# Substitutions in a minibinder against a SiaC family protein

The target is a SiaC family regulatory phosphoprotein domain-containing protein from Bacteroidota.

Target sequence: MESLLIQNTEDTPQIDFDLGTGIFSISGRSLPENAIEFYMPILEWIEKVLSETSDKTFVFEIKLEYFNTASSKQLAKMLLMIEKYNDLHNITIRWCYEKEDNDMLVSGNQYSKFLKLKFEFLEY

Starting binder: MREKLEKRQEYLLKLLDFVEKKMEEEGEDPNSPLFLAYSMAVLNGLIKNGKDEDIIDIPEELFQKAVDEVIEKLKKKQ

All structures and effects on binding described here were computed, not measured.

## Mutant 1: D54N

D54N on the binder: predicted binding was about flat against the starting design. The substitution removed a negative charge from helix 3, but neither version could be placed reliably on the target, so there were no contacts to compare. The starting design remained the current lead.

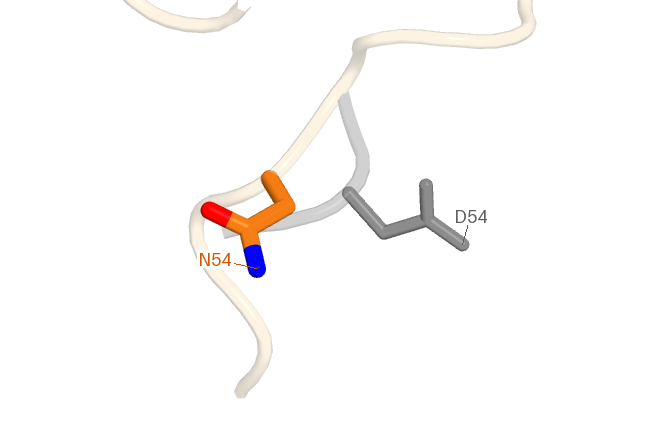
D54N, with the old side chain gray and the new one orange; target residues, otherwise blue, are too distant to be drawn. In every panel, a dashed line is a polar contact in that particular model; the discussion ignores those that don't recur across predictions.

## Mutant 2: M40V

For M40V, the computed result was a large gain in binding over the current lead. The binder now took a defined position, with Val40 of helix 2 against target Gln110, Lys113 and Phe114. A short, branched side chain probably fitted this patch better than a long, flexible methionine. M40V was carried forward.

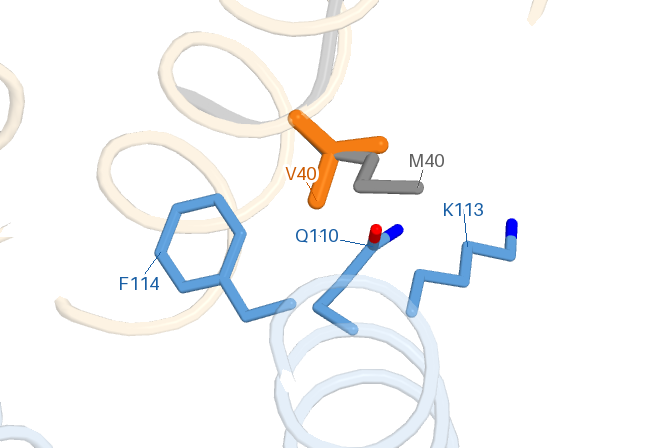
M40V with target Gln110, Lys113 and Phe114.

## Mutant 3: L16Y

Following L16Y, the binder was predicted to bind much more weakly. Leu16 in helix 1 had rested against target Phe114, and with tyrosine no convincing complex formed. The larger ring and its hydroxyl may not have fitted that hydrophobic space. Leu16 stayed.

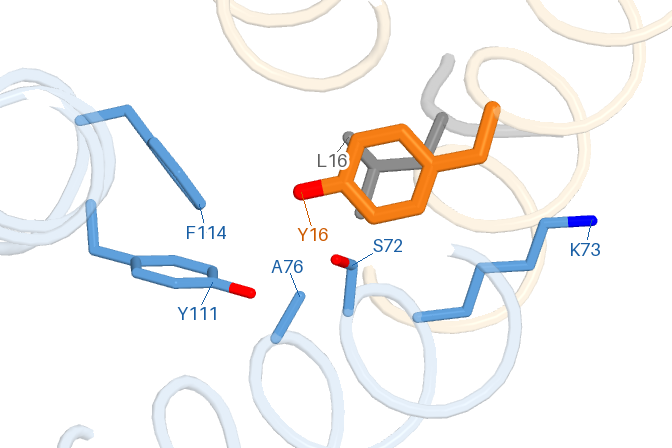
L16Y with target Ser72, Lys73, Ala76, Tyr111 and Phe114.

## Mutant 4: Q9I/L13Y

Q9I/L13Y seemed to hurt modelled binding badly. In helix 1, Ile9 kept the glutamine's contact with target Leu80 and added Lys77, while Tyr13 left the leucine's place against target Lys77 and Leu80 for Lys73.

Elsewhere, binder Asn31 picked up target Asn68 and Thr69, while binder Arg2 and Ser32 lost target Tyr85 and Phe67, respectively. This suggested a shifted binder, though neither substitution could be blamed alone. Both were dropped.

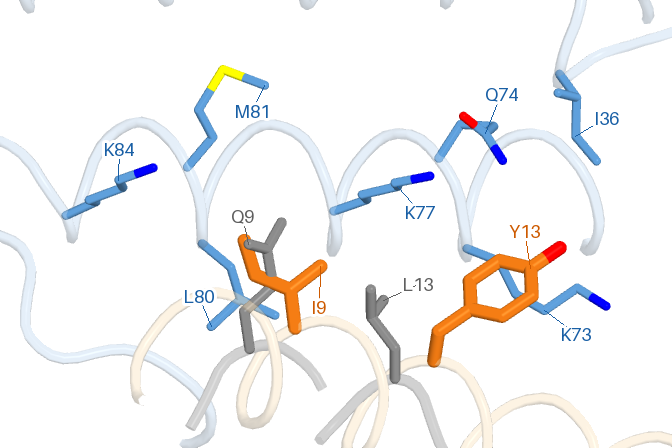
Q9I/L13Y with target residues including Lys73, Lys77, Leu80 and Lys84.

## Mutant 5: R2Y/D17A

As for R2Y/D17A, the binder was expected to hold the target more loosely. In helix 1, Tyr2 still touched target Tyr85 but lacked the arginine's hydrogen bond to the backbone of target Lys84. Ala17 gave up the aspartate's salt bridge to target Lys73, and binder Glu20 stopped packing against that lysine.

New links from binder Asn31 to target Thr69 and from binder Asp54 to target Lys116 apparently did not compensate. The pair was not kept.

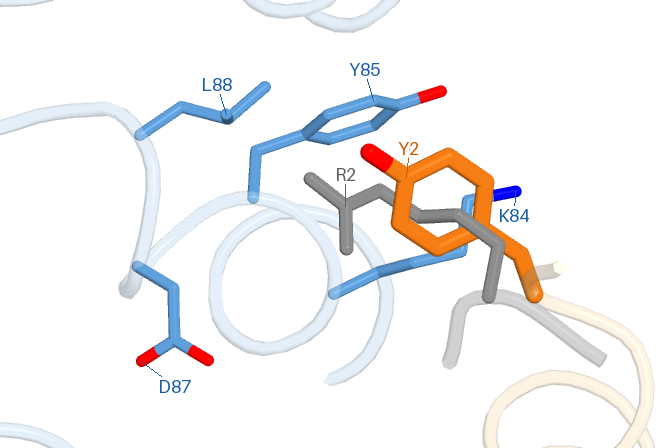
R2Y with target Lys84, Tyr85, Asp87 and Leu88.

## Mutant 6: L13D

After L13D, the modelled interface was plausibly far less stable. Binder Leu13 had lain against target Lys77 and Leu80, and the mutant had no dependable docking position. Although a nearby lysine might seem to invite an acid, its long hydrocarbon stem also offers packing surface, which probably suited leucine better. Leu13 was retained.

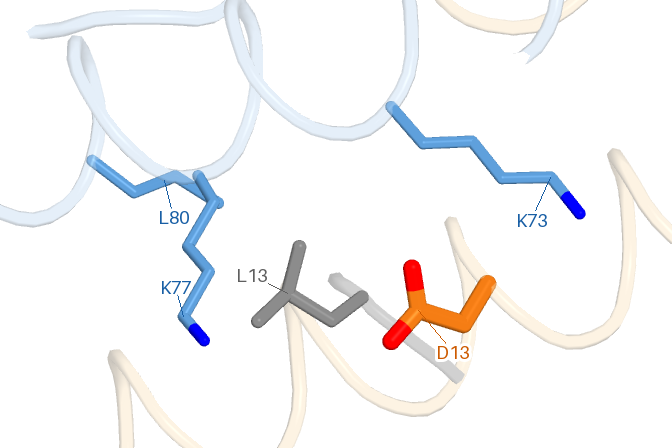
L13D with target Lys73, Lys77 and Leu80.

## Mutant 7: P33K/L62E

P33K/L62E on the binder: predicted binding was roughly level with the current lead. In helix 2, Lys33 kept the proline's contact with target Asp103, added a salt bridge to it and reached target Val106. Position 62 in helix 4 made no lasting target contact either way, and binder Glu20 lost target Thr69. The added charge pair came with no net benefit, and neither substitution was adopted.

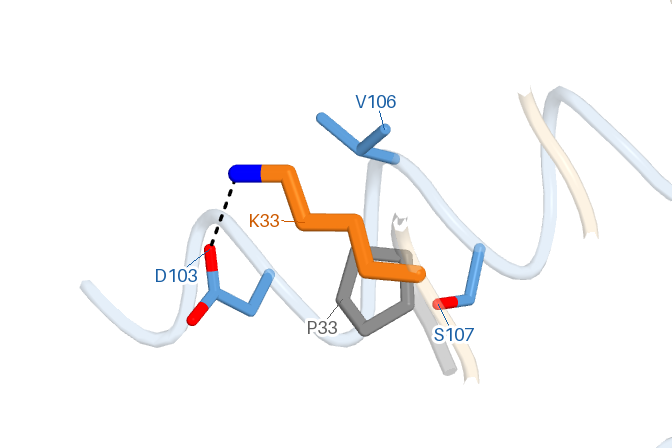
P33K with target Asp103, Val106 and Ser107.

## Mutant 8: R2V/V40Y

For R2V/V40Y, the computed result was a large loss relative to the current lead. The binder no longer docked reliably, having given up both Arg2, which met target Lys84 and Tyr85, and Val40, which met target Gln110, Lys113 and Phe114. A size limit at position 40 would fit both tyrosine and the original methionine, but R2V may have contributed. The pair was discarded.

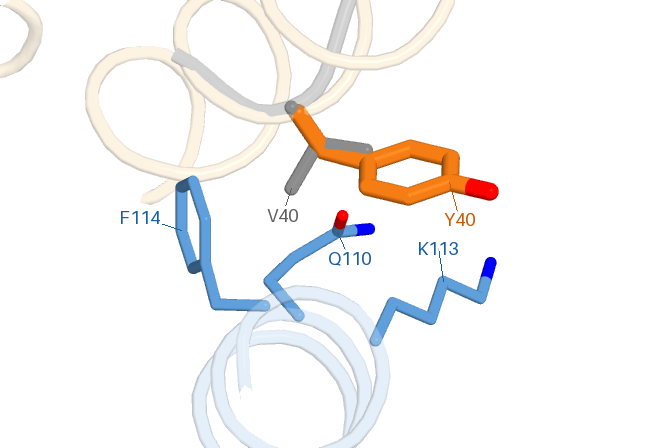
V40Y with target Gln110, Lys113 and Phe114.

## Mutant 9: L13Q/S39V

Following L13Q/S39V, binding was predicted to be much weaker. Binder Leu13 had covered target Lys77 and Leu80, whereas Ser39 in helix 2 had only grazed target Phe114. No trustworthy arrangement emerged for the mutant. A polar residue at position 13 was the likelier cause given L13D, although crowding by Val39 remained possible. Neither was kept.

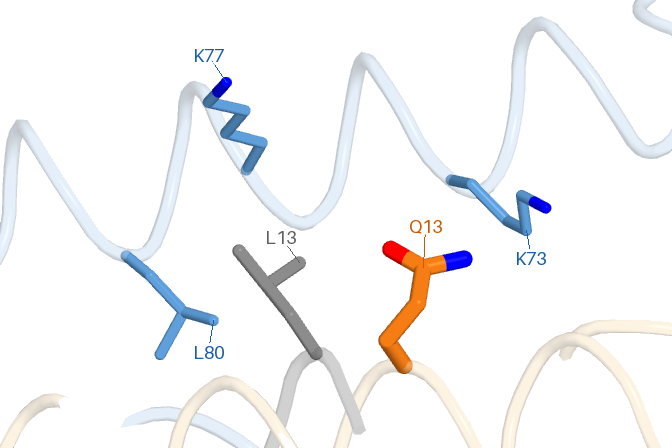
L13Q, overlaid on the current lead's pose, with target Lys73, Lys77 and Leu80.

## Mutant 10: Q9H

Q9H seemed to hurt predicted binding. Binder Gln9 had touched target Leu80. His9 kept that contact, reached target Lys84, and hydrogen-bonded to target Glu83 and the Leu80 backbone. These richer contacts did not explain the decline, and Gln9 stayed.

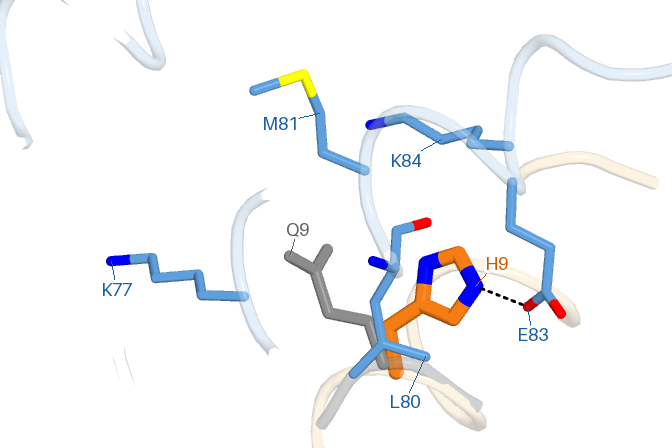
Q9H with target Lys77, Leu80, Met81, Glu83 and Lys84.

## Mutant 11: S32A/L43M

With S32A/L43M, the binder was expected to hold the target much more tightly. Both helix 2 positions kept their partners: target Phe67 for Ala32 and target Phe114 for Met43. Binder Ala37 gained contact with target Gln110, while binder Glu6 came near the like-charged target Glu47.

Alanine may have suited an aromatic neighbour better than polar serine, and flexible methionine may have settled better against its ring, but their contributions were not separated. This mutant became the current lead, with M40V retained.

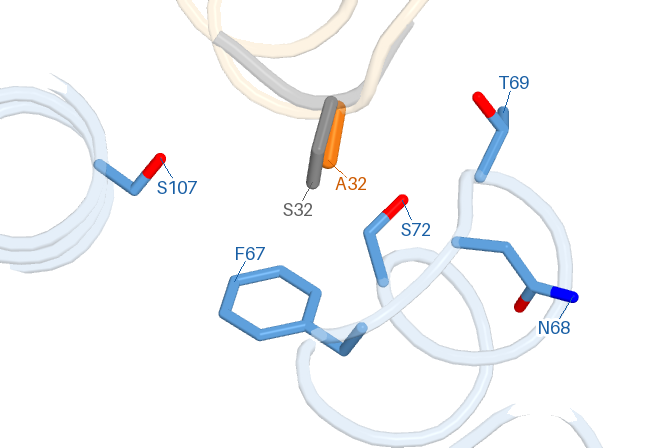
S32A with target Phe67, Asn68, Thr69, Ser72 and Ser107.

## Mutant 12: Y11A/F35L

After Y11A/F35L, the computed interface was plausibly much less stable. Phe35 in helix 2 had spanned target Thr69 and Lys73, but the smaller leucine reached only Thr69. Binder Gln9 also lost target Lys84, although binder Leu13 and Leu15 gained target Ala76 and Phe114, respectively.

Position 11 in helix 1 had no persistent target contact, but its tyrosine could have supported the binder's fold. Either lost ring might have mattered, and both substitutions were dropped.

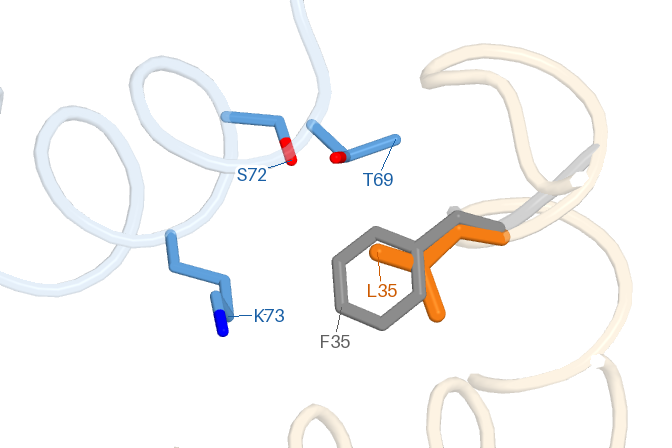
F35L with target Thr69, Ser72 and Lys73.

## Mutant 13: M43Q

M43Q on the binder: predicted binding was sharply down against the current lead. Met43 had leaned on target Phe114, and with glutamine the binder's placement became uncertain. Glutamine is close to methionine in length, and leucine had also supported docking, so polarity was the likely problem. Met43 stayed.

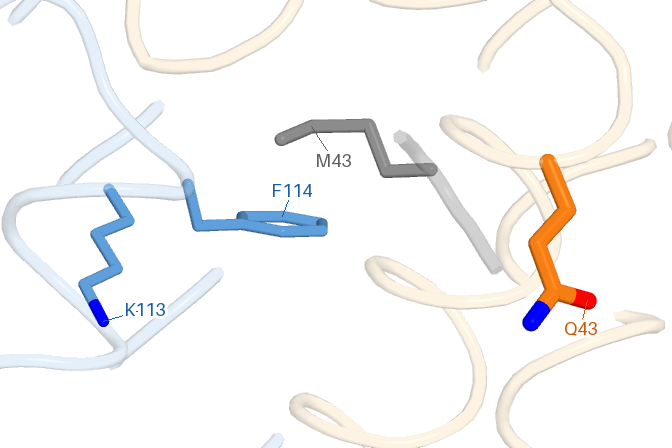
M43Q, overlaid on the current lead's pose, with target Lys113 and Phe114.

## Mutant 14: P33K/I55L

For P33K/I55L, the computed result was a large loss of binding. Binder Lys33 again added a salt bridge to target Asp103, and position 55 in helix 3 stayed off the interface. Binder Asn31 and Asp54 gained polar links to target Thr69 and Lys116, but binder Ala37 lost target Gln110 and binder Val40 lost target Phe114. Helix 2 seemed less well seated, through either substitution or both. The current lead stood.

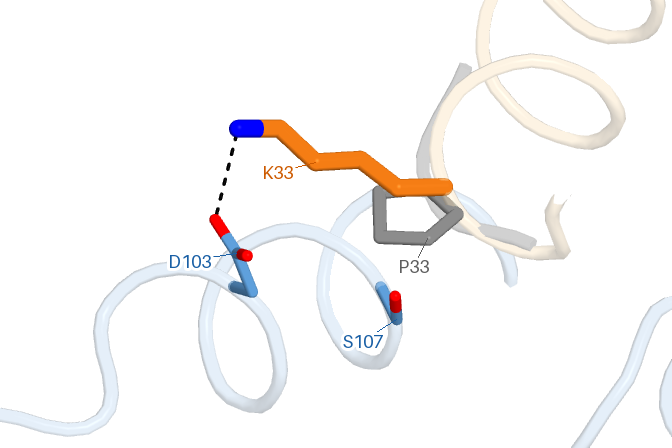
P33K with target Asp103 and Ser107.

## Mutant 15: M1S/P33K

Following M1S/P33K, the binder was predicted to bind far more weakly. Its first residue, in a loop, had no stable target contact before or after. Binder Lys33 paired with target Asp103, and binder Ala37 again lost target Gln110.

The repeat suggested that Pro33 helped seat helix 2 once Ala32 and Met43 were present, since mutant 7 had tolerated lysine without them. However, P33K was never tried alone. Neither substitution was carried forward.

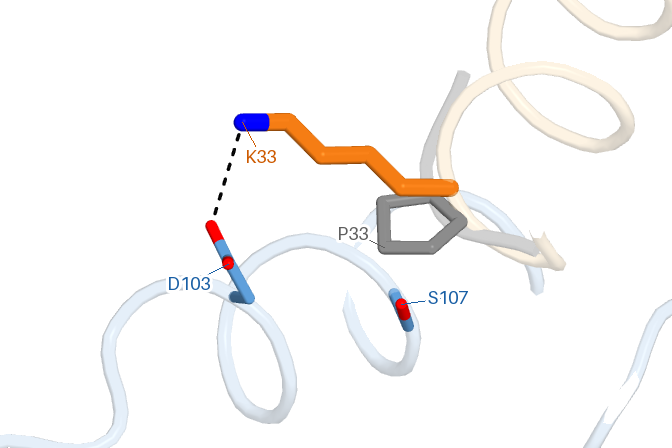
P33K beside target Asp103 and Ser107.

## Mutant 16: L16M

L16M seemed to hurt modelled binding severely. Binder Met16 kept the leucine's contact with target Phe114 and also reached target Lys73 and Ala76, while binder Ala37 lost target Gln110. Together with L16Y, this suggested that the site needed leucine's compact shape as well as its hydrophobicity. Leu16 was retained.

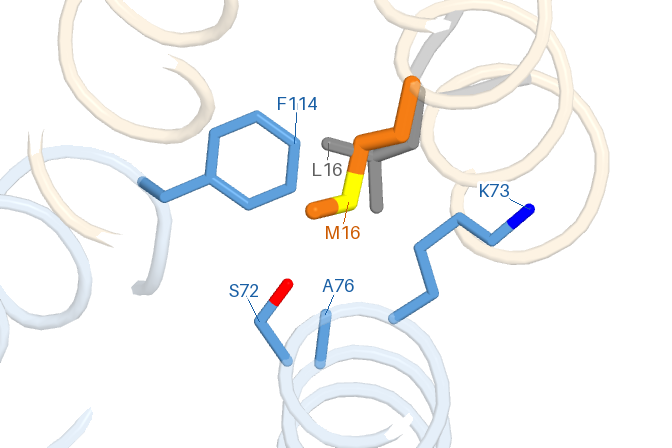
L16M with target Ser72, Lys73, Ala76 and Phe114.

## Mutant 17: V42A/D54N

As for V42A/D54N, the binder was expected to hold the target far more loosely. Neither Val42 in helix 2 nor Asp54 in helix 3 had consistently touched the target, so direct contacts did not explain why a well-defined complex disappeared. V42A may have weakened the binder's core, but D54N had been neutral only in a design that already docked poorly. Both were dropped.

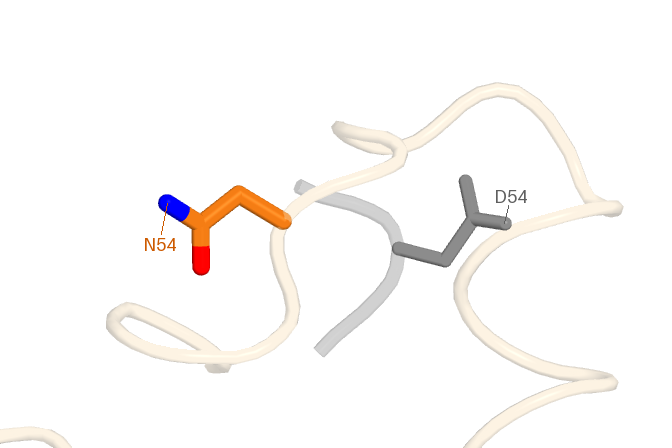
D54N, overlaid on the current lead's pose, with no target residue near enough to draw.

## Mutant 18: E20D/A37P

After E20D/A37P, the predicted interface was plausibly much less stable. Asp20 in helix 1 kept the salt bridge to target Lys73, and Pro37 still touched target Gln110. Despite some new packing elsewhere, binder Ala32 lost target Phe67 and binder Glu6 lost its salt bridge to target Lys84.

Proline may have distorted helix 2, or the shorter acid may have pulled the binder out of position. The pair was not kept.

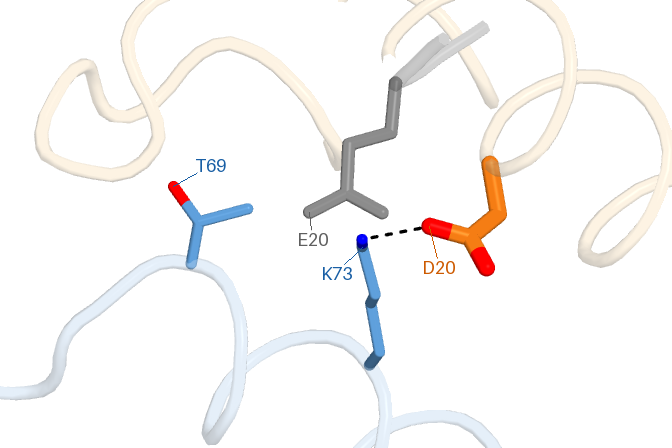
E20D with target Thr69 and Lys73.

## The best design

Mutant 11, carrying S32A/M40V/L43M relative to the start, was best overall, with a confidently modelled interface and far better predicted binding.

Final sequence: MREKLEKRQEYLLKLLDFVEKKMEEEGEDPNAPLFLAYSVAVMNGLIKNGKDEDIIDIPEELFQKAVDEVIEKLKKKQ

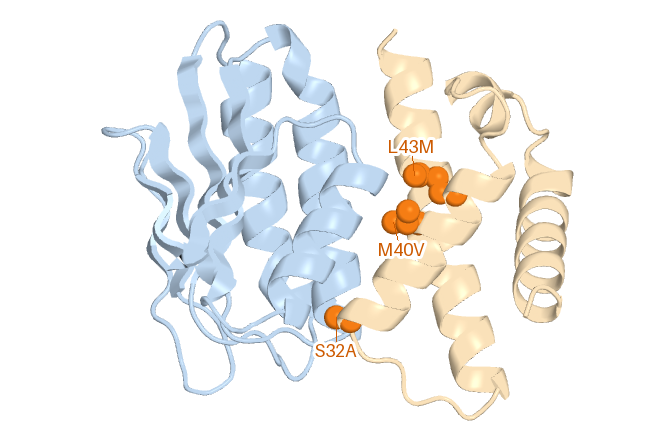
The final complex, with the target pale blue, the binder pale orange and the side chains that differ from the start as orange spheres.

## What this target wants from a binder

The predictions favored hydrophobic side chains around target Phe114, supplied by binder Leu12, Leu16, Val40 and Met43. Shape mattered too: valine did best at position 40 and leucine at 16. They also favored binder Leu13 against target Lys77 and Leu80, and glutamine over histidine at position 9.

With evidence only from paired substitutions, they favored binder Ala32 at target Phe67, binder Phe35 across target Thr69 and Lys73, binder Asp17 and Glu20 beside that lysine, and Pro33 and Ala37 in helix 2. Further modelled salt bridges, never probed directly, joined binder Glu6, Arg8 and Asp52 to target Lys84, Glu83 and Lys116, respectively.

The predictions argued against polar residues at binder positions 13 and 43, and against longer or bulkier ones at 16 and 40. They did not reliably reward extra hydrogen bonds or salt bridges, and favored keeping the existing hydrophobic packing intact.